# Designing a minibinder against methylated-DNA--[protein]-cysteine S-methyltransferase

The target is methylated-DNA--[protein]-cysteine S-methyltransferase from Pseudomonadota.

Target sequence: MVSLIAEKFTTFETALGRCAIAWNDAGIACLQLPAEDGGDIRRWRHRRVPGAVEEMPPPEVSTVMDAAVRYFRGEAIDFTGVAVDLRGQSDFFVRVYTALRTVAYGRTTTYGTLAAELGAGPEAARDVGAAMATNPVPLIIPCHRVLAAGGKIGGFSAPGGATTKVKMLHLEGVQTLVKAPDAPSPQGTFGF

Starting binder: SLEKIKKLYLEYLDDIGENAHEKYYKLDQNDDNDEEEKKAIDEEYERKYKEIEKKYAELLKEQ

The two are predicted to dock like this:
Amino acid sequence: MVSLIAEKFTTFETALGRCAIAWNDAGIACLQLPAEDGGDIRRWRHRRVPGAVEEMPPPEVSTVMDAAVRYFRGEAIDFTGVAVDLRGQSDFFVRVYTALRTVAYGRTTTYGTLAAELGAGPEAARDVGAAMATNPVPLIIPCHRVLAAGGKIGGFSAPGGATTKVKMLHLEGVQTLVKAPDAPSPQGTFGF
Amino acid sequence: SLEKIKKLYLEYLDDIGENAHEKYYKLDQNDDNDEEEKKAIDEEYERKYKEIEKKYAELLKEQ
Repeated sequence: MVSLIAEKFTTFETALGRCAIAWNDAGIACLQLPAEDGGDIRRWRHRRVPGAVEEMPPPEVSTVMDAAVRYFRGEAIDFTGVAVDLRGQSDFFVRVYTALRTVAYGRTTTYGTLAAELGAGPEAARDVGAAMATNPVPLIIPCHRVLAAGGKIGGFSAPGGATTKVKMLHLEGVQTLVKAPDAPSPQGTFGF
Repeated sequence: SLEKIKKLYLEYLDDIGENAHEKYYKLDQNDDNDEEEKKAIDEEYERKYKEIEKKYAELLKEQ
């Protein structure tokens, strides 16, 4: 994991629950979505933004927080203009996040489709999955829009993860399946 | 058919991505995770890459 360098953070309330946002001079560095179990801001701060201090957000961060509040009320929000600090990410992860940010509100992609766009093959697919797992700025980098085969929900594996992903996709007008009923097993074709 | 083979391969890539998402997320959330466990997961996927690419190439030649 690449460490995140954030200088400041704050928390704010949304219809989904309490979120945390962290930033530095380059932009948003981290966003924490609420977990169903209430989440632990102290644990998140220690793990993701060690050394950050709670501060009043500057106008550009306040604008992002307000947009997130409106998003969780059901408004279509375009986060592509939000400055995000990805300096600590590998070159490949930056490419993944950049490509993913082009997936608009109400649209989706899959792990494999995204991998094919960026490098094709199993290594790229593994790295797309890893990038989703460690996405520092969910919502703004819309990892919830990445589905598994046959429209299955896929990963978002925090406490409340799959539930939160389904809620966000529902807000965006996207229907998902827990499991595609007739999806073929790729394991039989490719020897795993 | 070529289109059927490509579709199955894409679905396999979807499964790899989903599985990796779950494994790396669990590792990331564990305060006790270590670099050895991450390295072992990385190495397992590296071994699998050669097998998958070889199989895909074989299926394409049969077209």

All structures and binding outcomes here are computed predictions, untested by experiment.

## Around the target's R126 and F190

Q: Binder E46, on helix 2, only grazes the target's R126. What does the mutation E46H do?

A: Predicted binding is about the same. H46 makes no lasting contact, suggesting that the glutamate contributes little. The starting design remains the parent, the best design so far, on which each trial builds.

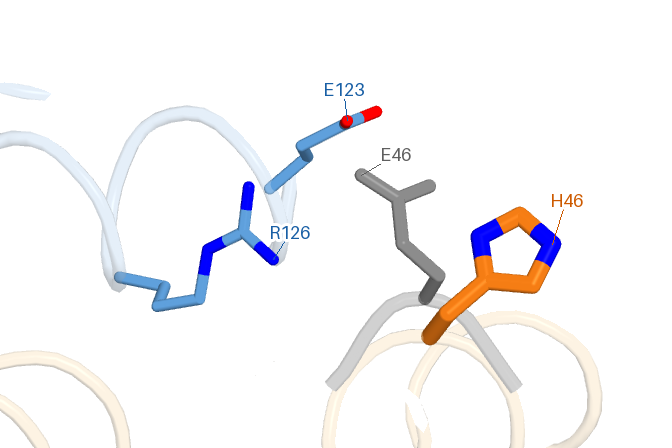
E46H is shown near target E123 and R126, with the old side chain gray, the new one orange and target residues blue. The close-ups each come from a single predicted structure, whose polar contacts are dashed; the discussion ignores those that don't recur across predictions.

Q: On helix 2, Y49 lies against target P122, E123 and R126 and hydrogen-bonds to that arginine, while E51 has no steady partner. How do Y49Q and E51R fare?

A: The modelled interface holds level, and the parent stays. Q49 keeps P122 and E123 but loses R126, and R51 brushes target G191 and F192. The aromatic ring appears dispensable.

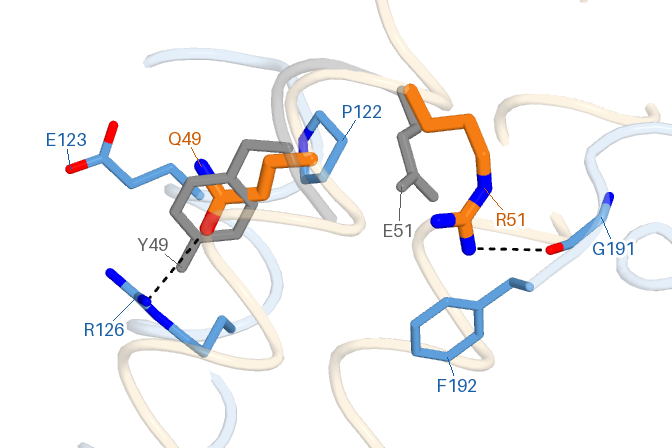
Y49Q and E51R are shown with target P122, E123, R126, G191 and F192.

Q: On the same helix, D42 forms a salt bridge with target R126, and E53 rests on target P122. What follows from D42T with E53Y?

A: The pair is predicted to weaken binding and is dropped. T42 scarcely reaches R126, Y53 has no stable contact, and binder Y49 loses its hydrogen bond to R126. The missing salt bridge is a plausible cause, though neither mutation is tested alone.

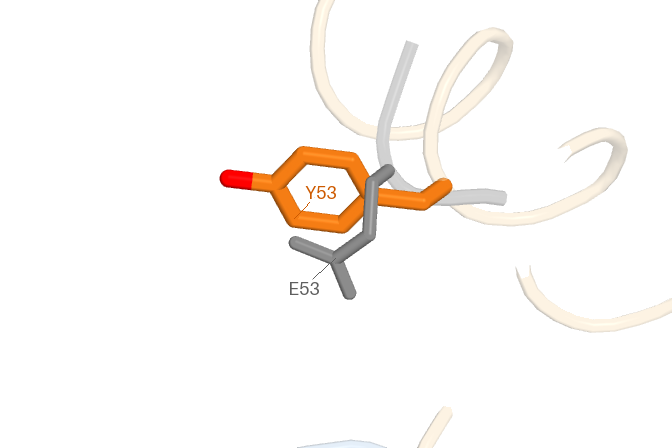
E53Y is shown with the old binder overlaid on the new pose.

Q: Y25, on helix 1, contacts target A133, S157 and A158 and hydrogen-bonds to the A158 backbone. K55, on helix 2, touches target F190. What about Y25M with K55M?

A: The modelled interface deteriorates, so the parent stands. M25 meets target F156 and S157, and M55 leaves F190. Methionine lacks tyrosine's ring and hydroxyl, which may explain the decline, but either mutation could contribute.

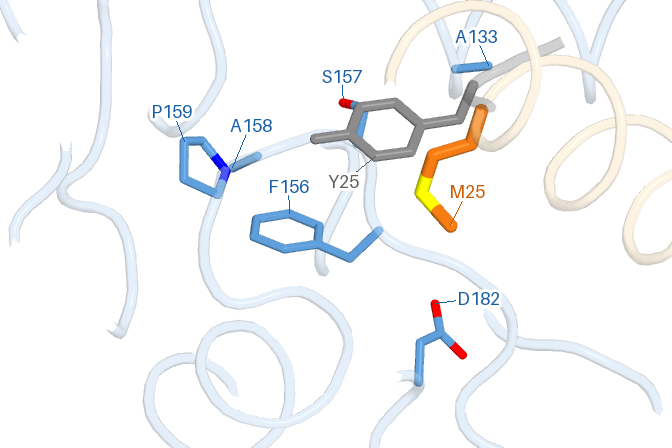
Y25M appears with target A133 and F156 to P159.

Q: Y45, on helix 2, leans on target R126. How does Y45I compare?

A: Expected affinity is similar, and the mutation is not kept. I45 still touches R126, while binder Y49 moves its hydrogen bond to target E123. An aliphatic side chain seems sufficient for this packing.

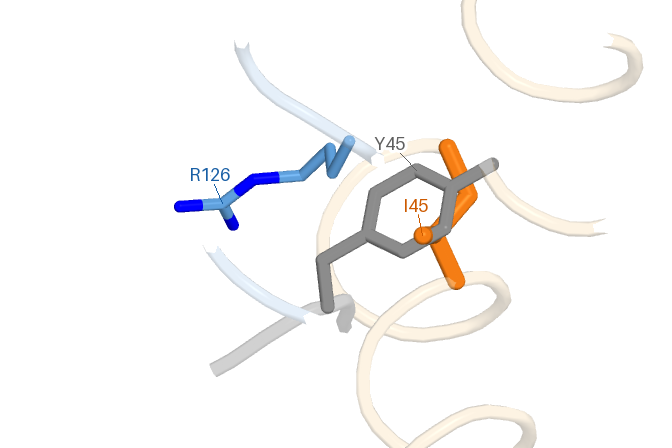
Y45I is shown beside target R126.

Q: Binder E46 skims target R126, and K55 sits against target F190. What happens with E46R and K55R?

A: Predicted binding hardly moves, leaving the parent in place. R46 finds no steady partner, and binder Y49 loses its hydrogen bond to R126. R55 retains F190, probably because arginine, like lysine, offers a long stem for packing.

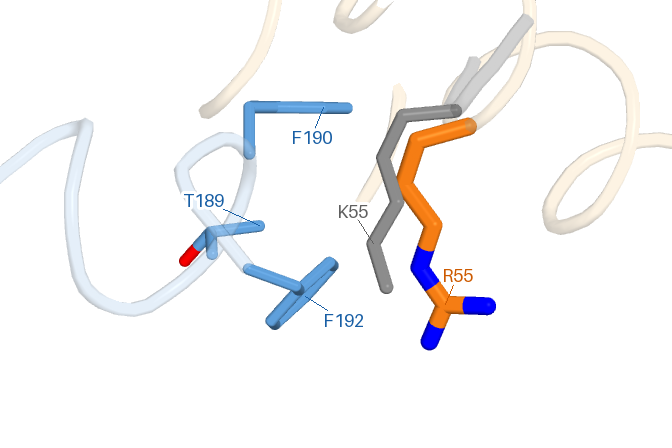
K55R appears with target T189, F190 and F192.

Q: Binder Y49 spans target P122, E123 and R126, with a hydrogen bond to the last. What does Y49E do?

A: It is predicted to strengthen binding and becomes the parent. E49 keeps P122 and E123 and forms a salt bridge with R126. Binder D42 adds a backbone hydrogen bond to R126, though Y25 loses its bond to target A158. Similarly sized but neutral glutamine gives no gain alongside E51R, so the negative charge is the likely advantage.

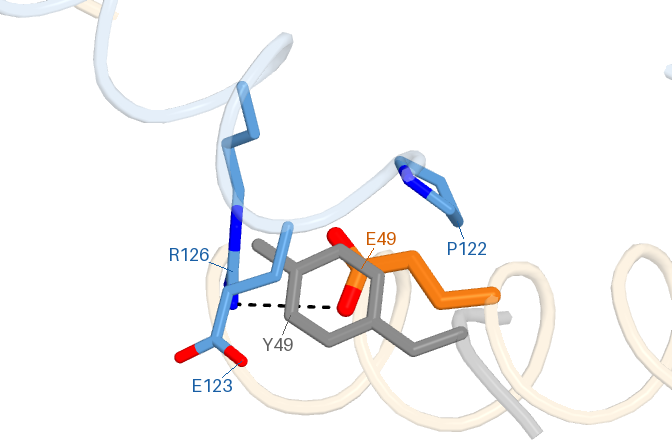
Y49E is shown with target P122, E123 and R126.

## The target's Y111 patch and the helix 2 contacts

Q: On helix 1, Y12 touches target Q187, F190 and F192. H21 hydrogen-bonds to target Y111 and nestles among G129, M132, A133, F156 and S157. What comes of Y12F with H21F?

A: The modelled interface is about as good, and neither is retained. F12 adds target P186, while F21 loses the hydrogen bond but keeps the packing and adds target G155. Filling this site with a ring may matter more than the bond.

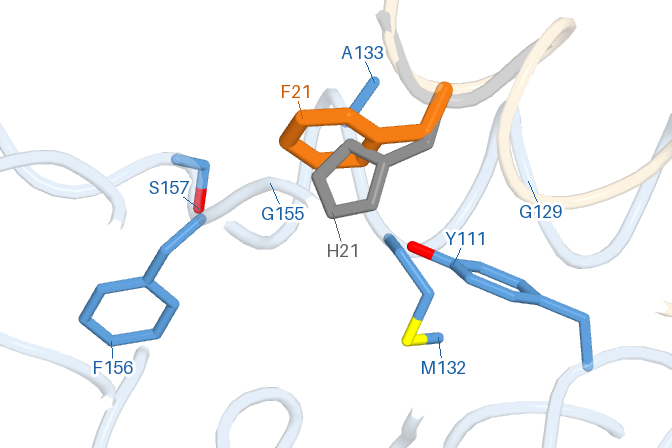
H21F appears among target Y111, G129, M132, A133 and G155 to S157.

Q: On helix 2, E49 engages target P122, E123 and R126, and L59 touches target F190. How do E49P and L59Q fare?

A: They are expected to reduce affinity and are discarded. Neither new residue holds a target contact, and binder Y9, L10 and Y12 also lose packing. Proline removes the salt bridge and probably distorts the helix, although losing the hydrophobic leucine may matter too.

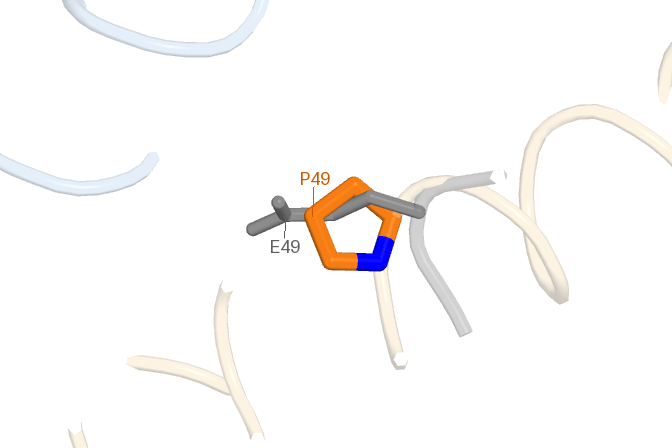
E49P is shown with the old binder superimposed on the new pose.

Q: E18, on helix 1, contacts target Y111, A148 and G154 and forms a salt bridge with K152. Binder Y45 rests on target R126. What do E18A and Y45F do?

A: The modelled interface improves, and both enter the parent. A18 touches only Y111, F45 keeps R126, and binder Y25 regains its packing and hydrogen bond with target A158. A small, helix-favoring alanine might let helix 1 settle better, but the contacts do not clearly explain the gain or single out either mutation.

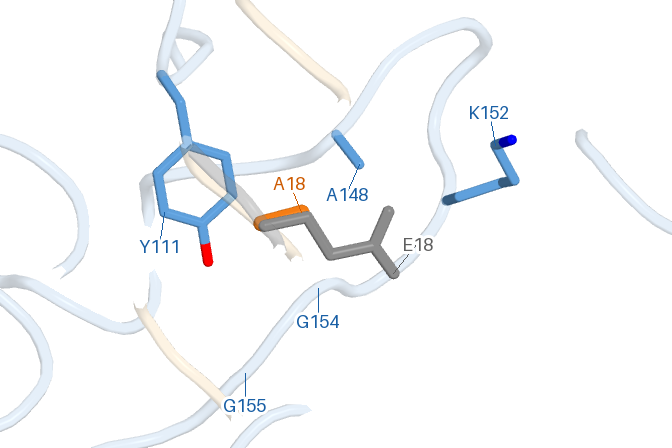
E18A appears with target Y111, A148, K152, G154 and G155.

## Along binder helix 1

Q: Binder D28 forms salt bridges with target R47 and R48, touches T134, and hydrogen-bonds to R47 through its own backbone. What does D28N change?

A: Predicted binding stays much the same, as does the parent. N28 loses the salt bridges but keeps the backbone bond and gains a hydrogen bond to the backbone of target A133, which may compensate.

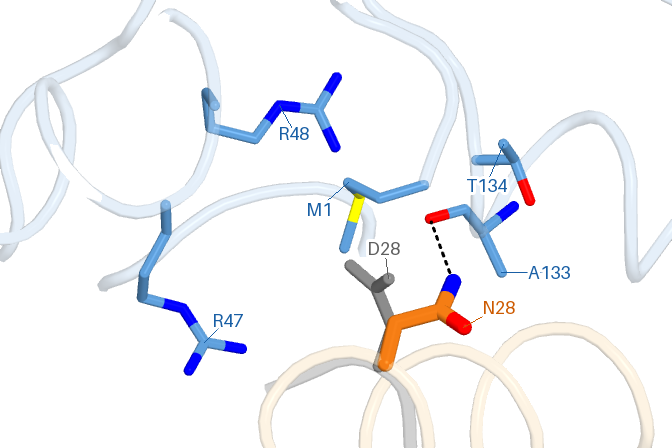
D28N is shown with target R47, R48, A133 and T134.

Q: Binder A20 sits against target R126, and E22 lightly touches target G154 and G155. What about A20D with E22M?

A: The pair is predicted to impair binding severely and is rejected. The binder cannot be placed reliably, so its new contacts are unknown. Aspartate may be too large or polar for the alanine's niche, even beside an arginine, but E22M cannot be excluded.

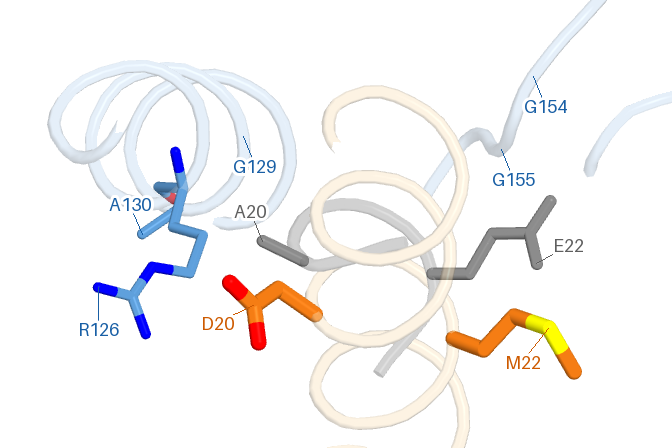
A20D and E22M appear with target R126, G129, A130, G154 and G155.

Q: Binder I16 contacts target A125 and R126, while K61, near the end of helix 2, has no steady partner. How do I16L and K61A perform?

A: They are expected to enhance affinity, and both join the parent. L16 shifts to target P122, and A61 remains out of contact. Binder D15 gains a salt bridge with target K152 and a hydrogen bond to the A149 backbone. Leucine's shape may seat helix 1 better, though alanine could also help by stabilizing helix 2.

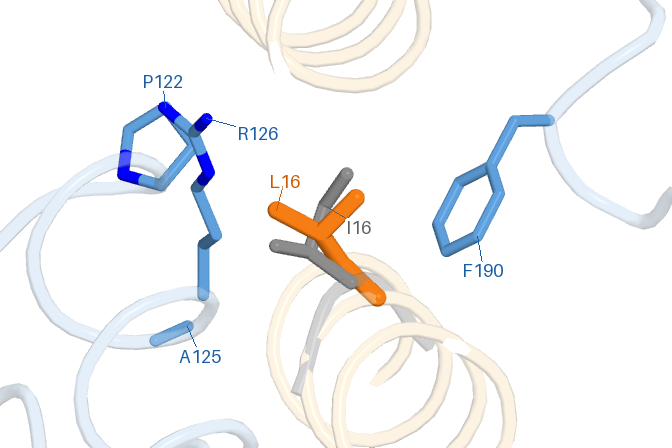
I16L is shown with target P122, A125, R126 and F190.

## The target's R126 and the interface edges

Q: F45, on helix 2, lies against target R126. What does F45L do?

A: Expected affinity changes little, so the parent keeps F45. L45 maintains the contact, and binder E46 gains a salt bridge to R126 as D42 loses its backbone bond there. As with isoleucine, nonpolar bulk seems enough.

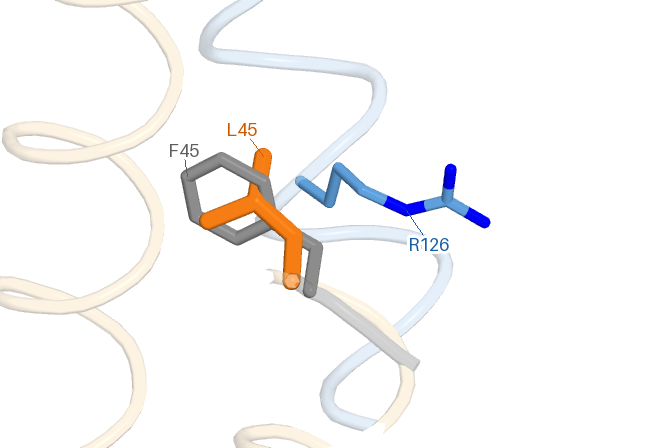
F45L appears beside target R126.

Q: E11, on helix 1, touches target A149, and E53, on helix 2, touches target P122. What follows from E11T with E53R?

A: The modelled interface is comparable, and neither is adopted. Both contacts persist, and R53 adds a salt bridge with target E123. Any benefit may be offset because binder E49 now lies near the like-charged E123 and D15 loses its bond to A149.

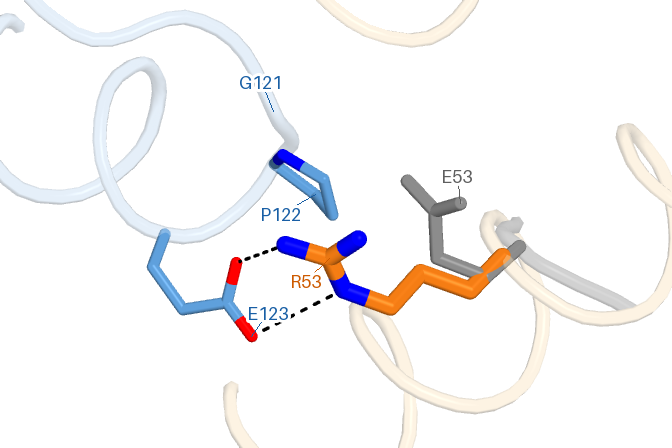
E53R is shown with target G121, P122 and E123.

Q: Binder E11 rests on target A149, and D31, in the loop between the helices, forms salt bridges with target R43 and R47. What happens with E11R and D31G?

A: This trial leaves predicted binding about level, and the parent stays. R11 keeps A149, G31 merely brushes R47, and binder D15 loses its bond to A149. The loop's salt bridges may be worth little, perhaps because water competes for them.

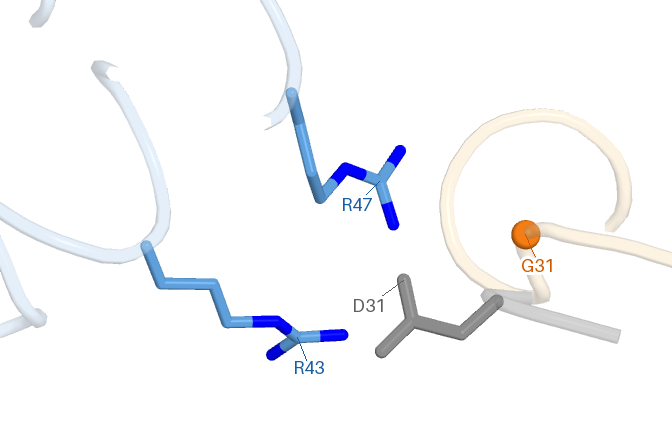
D31G appears with target R43 and R47.

## The whole interface

The best design carries I16L, E18A, Y45F, Y49E and K61A. It is predicted to bind far better than the starting design, with a confidently modelled interface.

Final binder: SLEKIKKLYLEYLDDLGANAHEKYYKLDQNDDNDEEEKKAIDEEFERKEKEIEKKYAELLAEQ

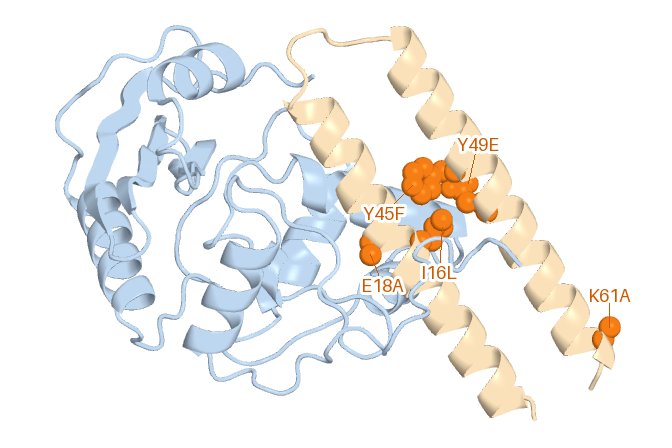
The final complex shows the target in pale blue and the binder in pale orange, with side chains that differ from the start as orange spheres.

The predictions favor surrounding target R126 with acidic side chains at binder positions 42 and 49, nonpolar bulk at 45 and a small alanine at 20. On helix 1, they favor a ring at 21 beside target Y111 and tyrosine at 25 reaching target A158. Binder D14 hydrogen-bonds to target T110 and G112, and D15 pairs with target K152. Leucine at 16 and alanine at 18 are also favored, though each arrives with another mutation.

Binder positions 11, 28, 31 and 46 tolerate the changes tried, so a salt bridge does not automatically improve predicted binding. The changes to avoid, all judged from paired mutations, are proline within helix 2, loss of the D42 charge or the Y25 side chain, and above all A20D with E22M.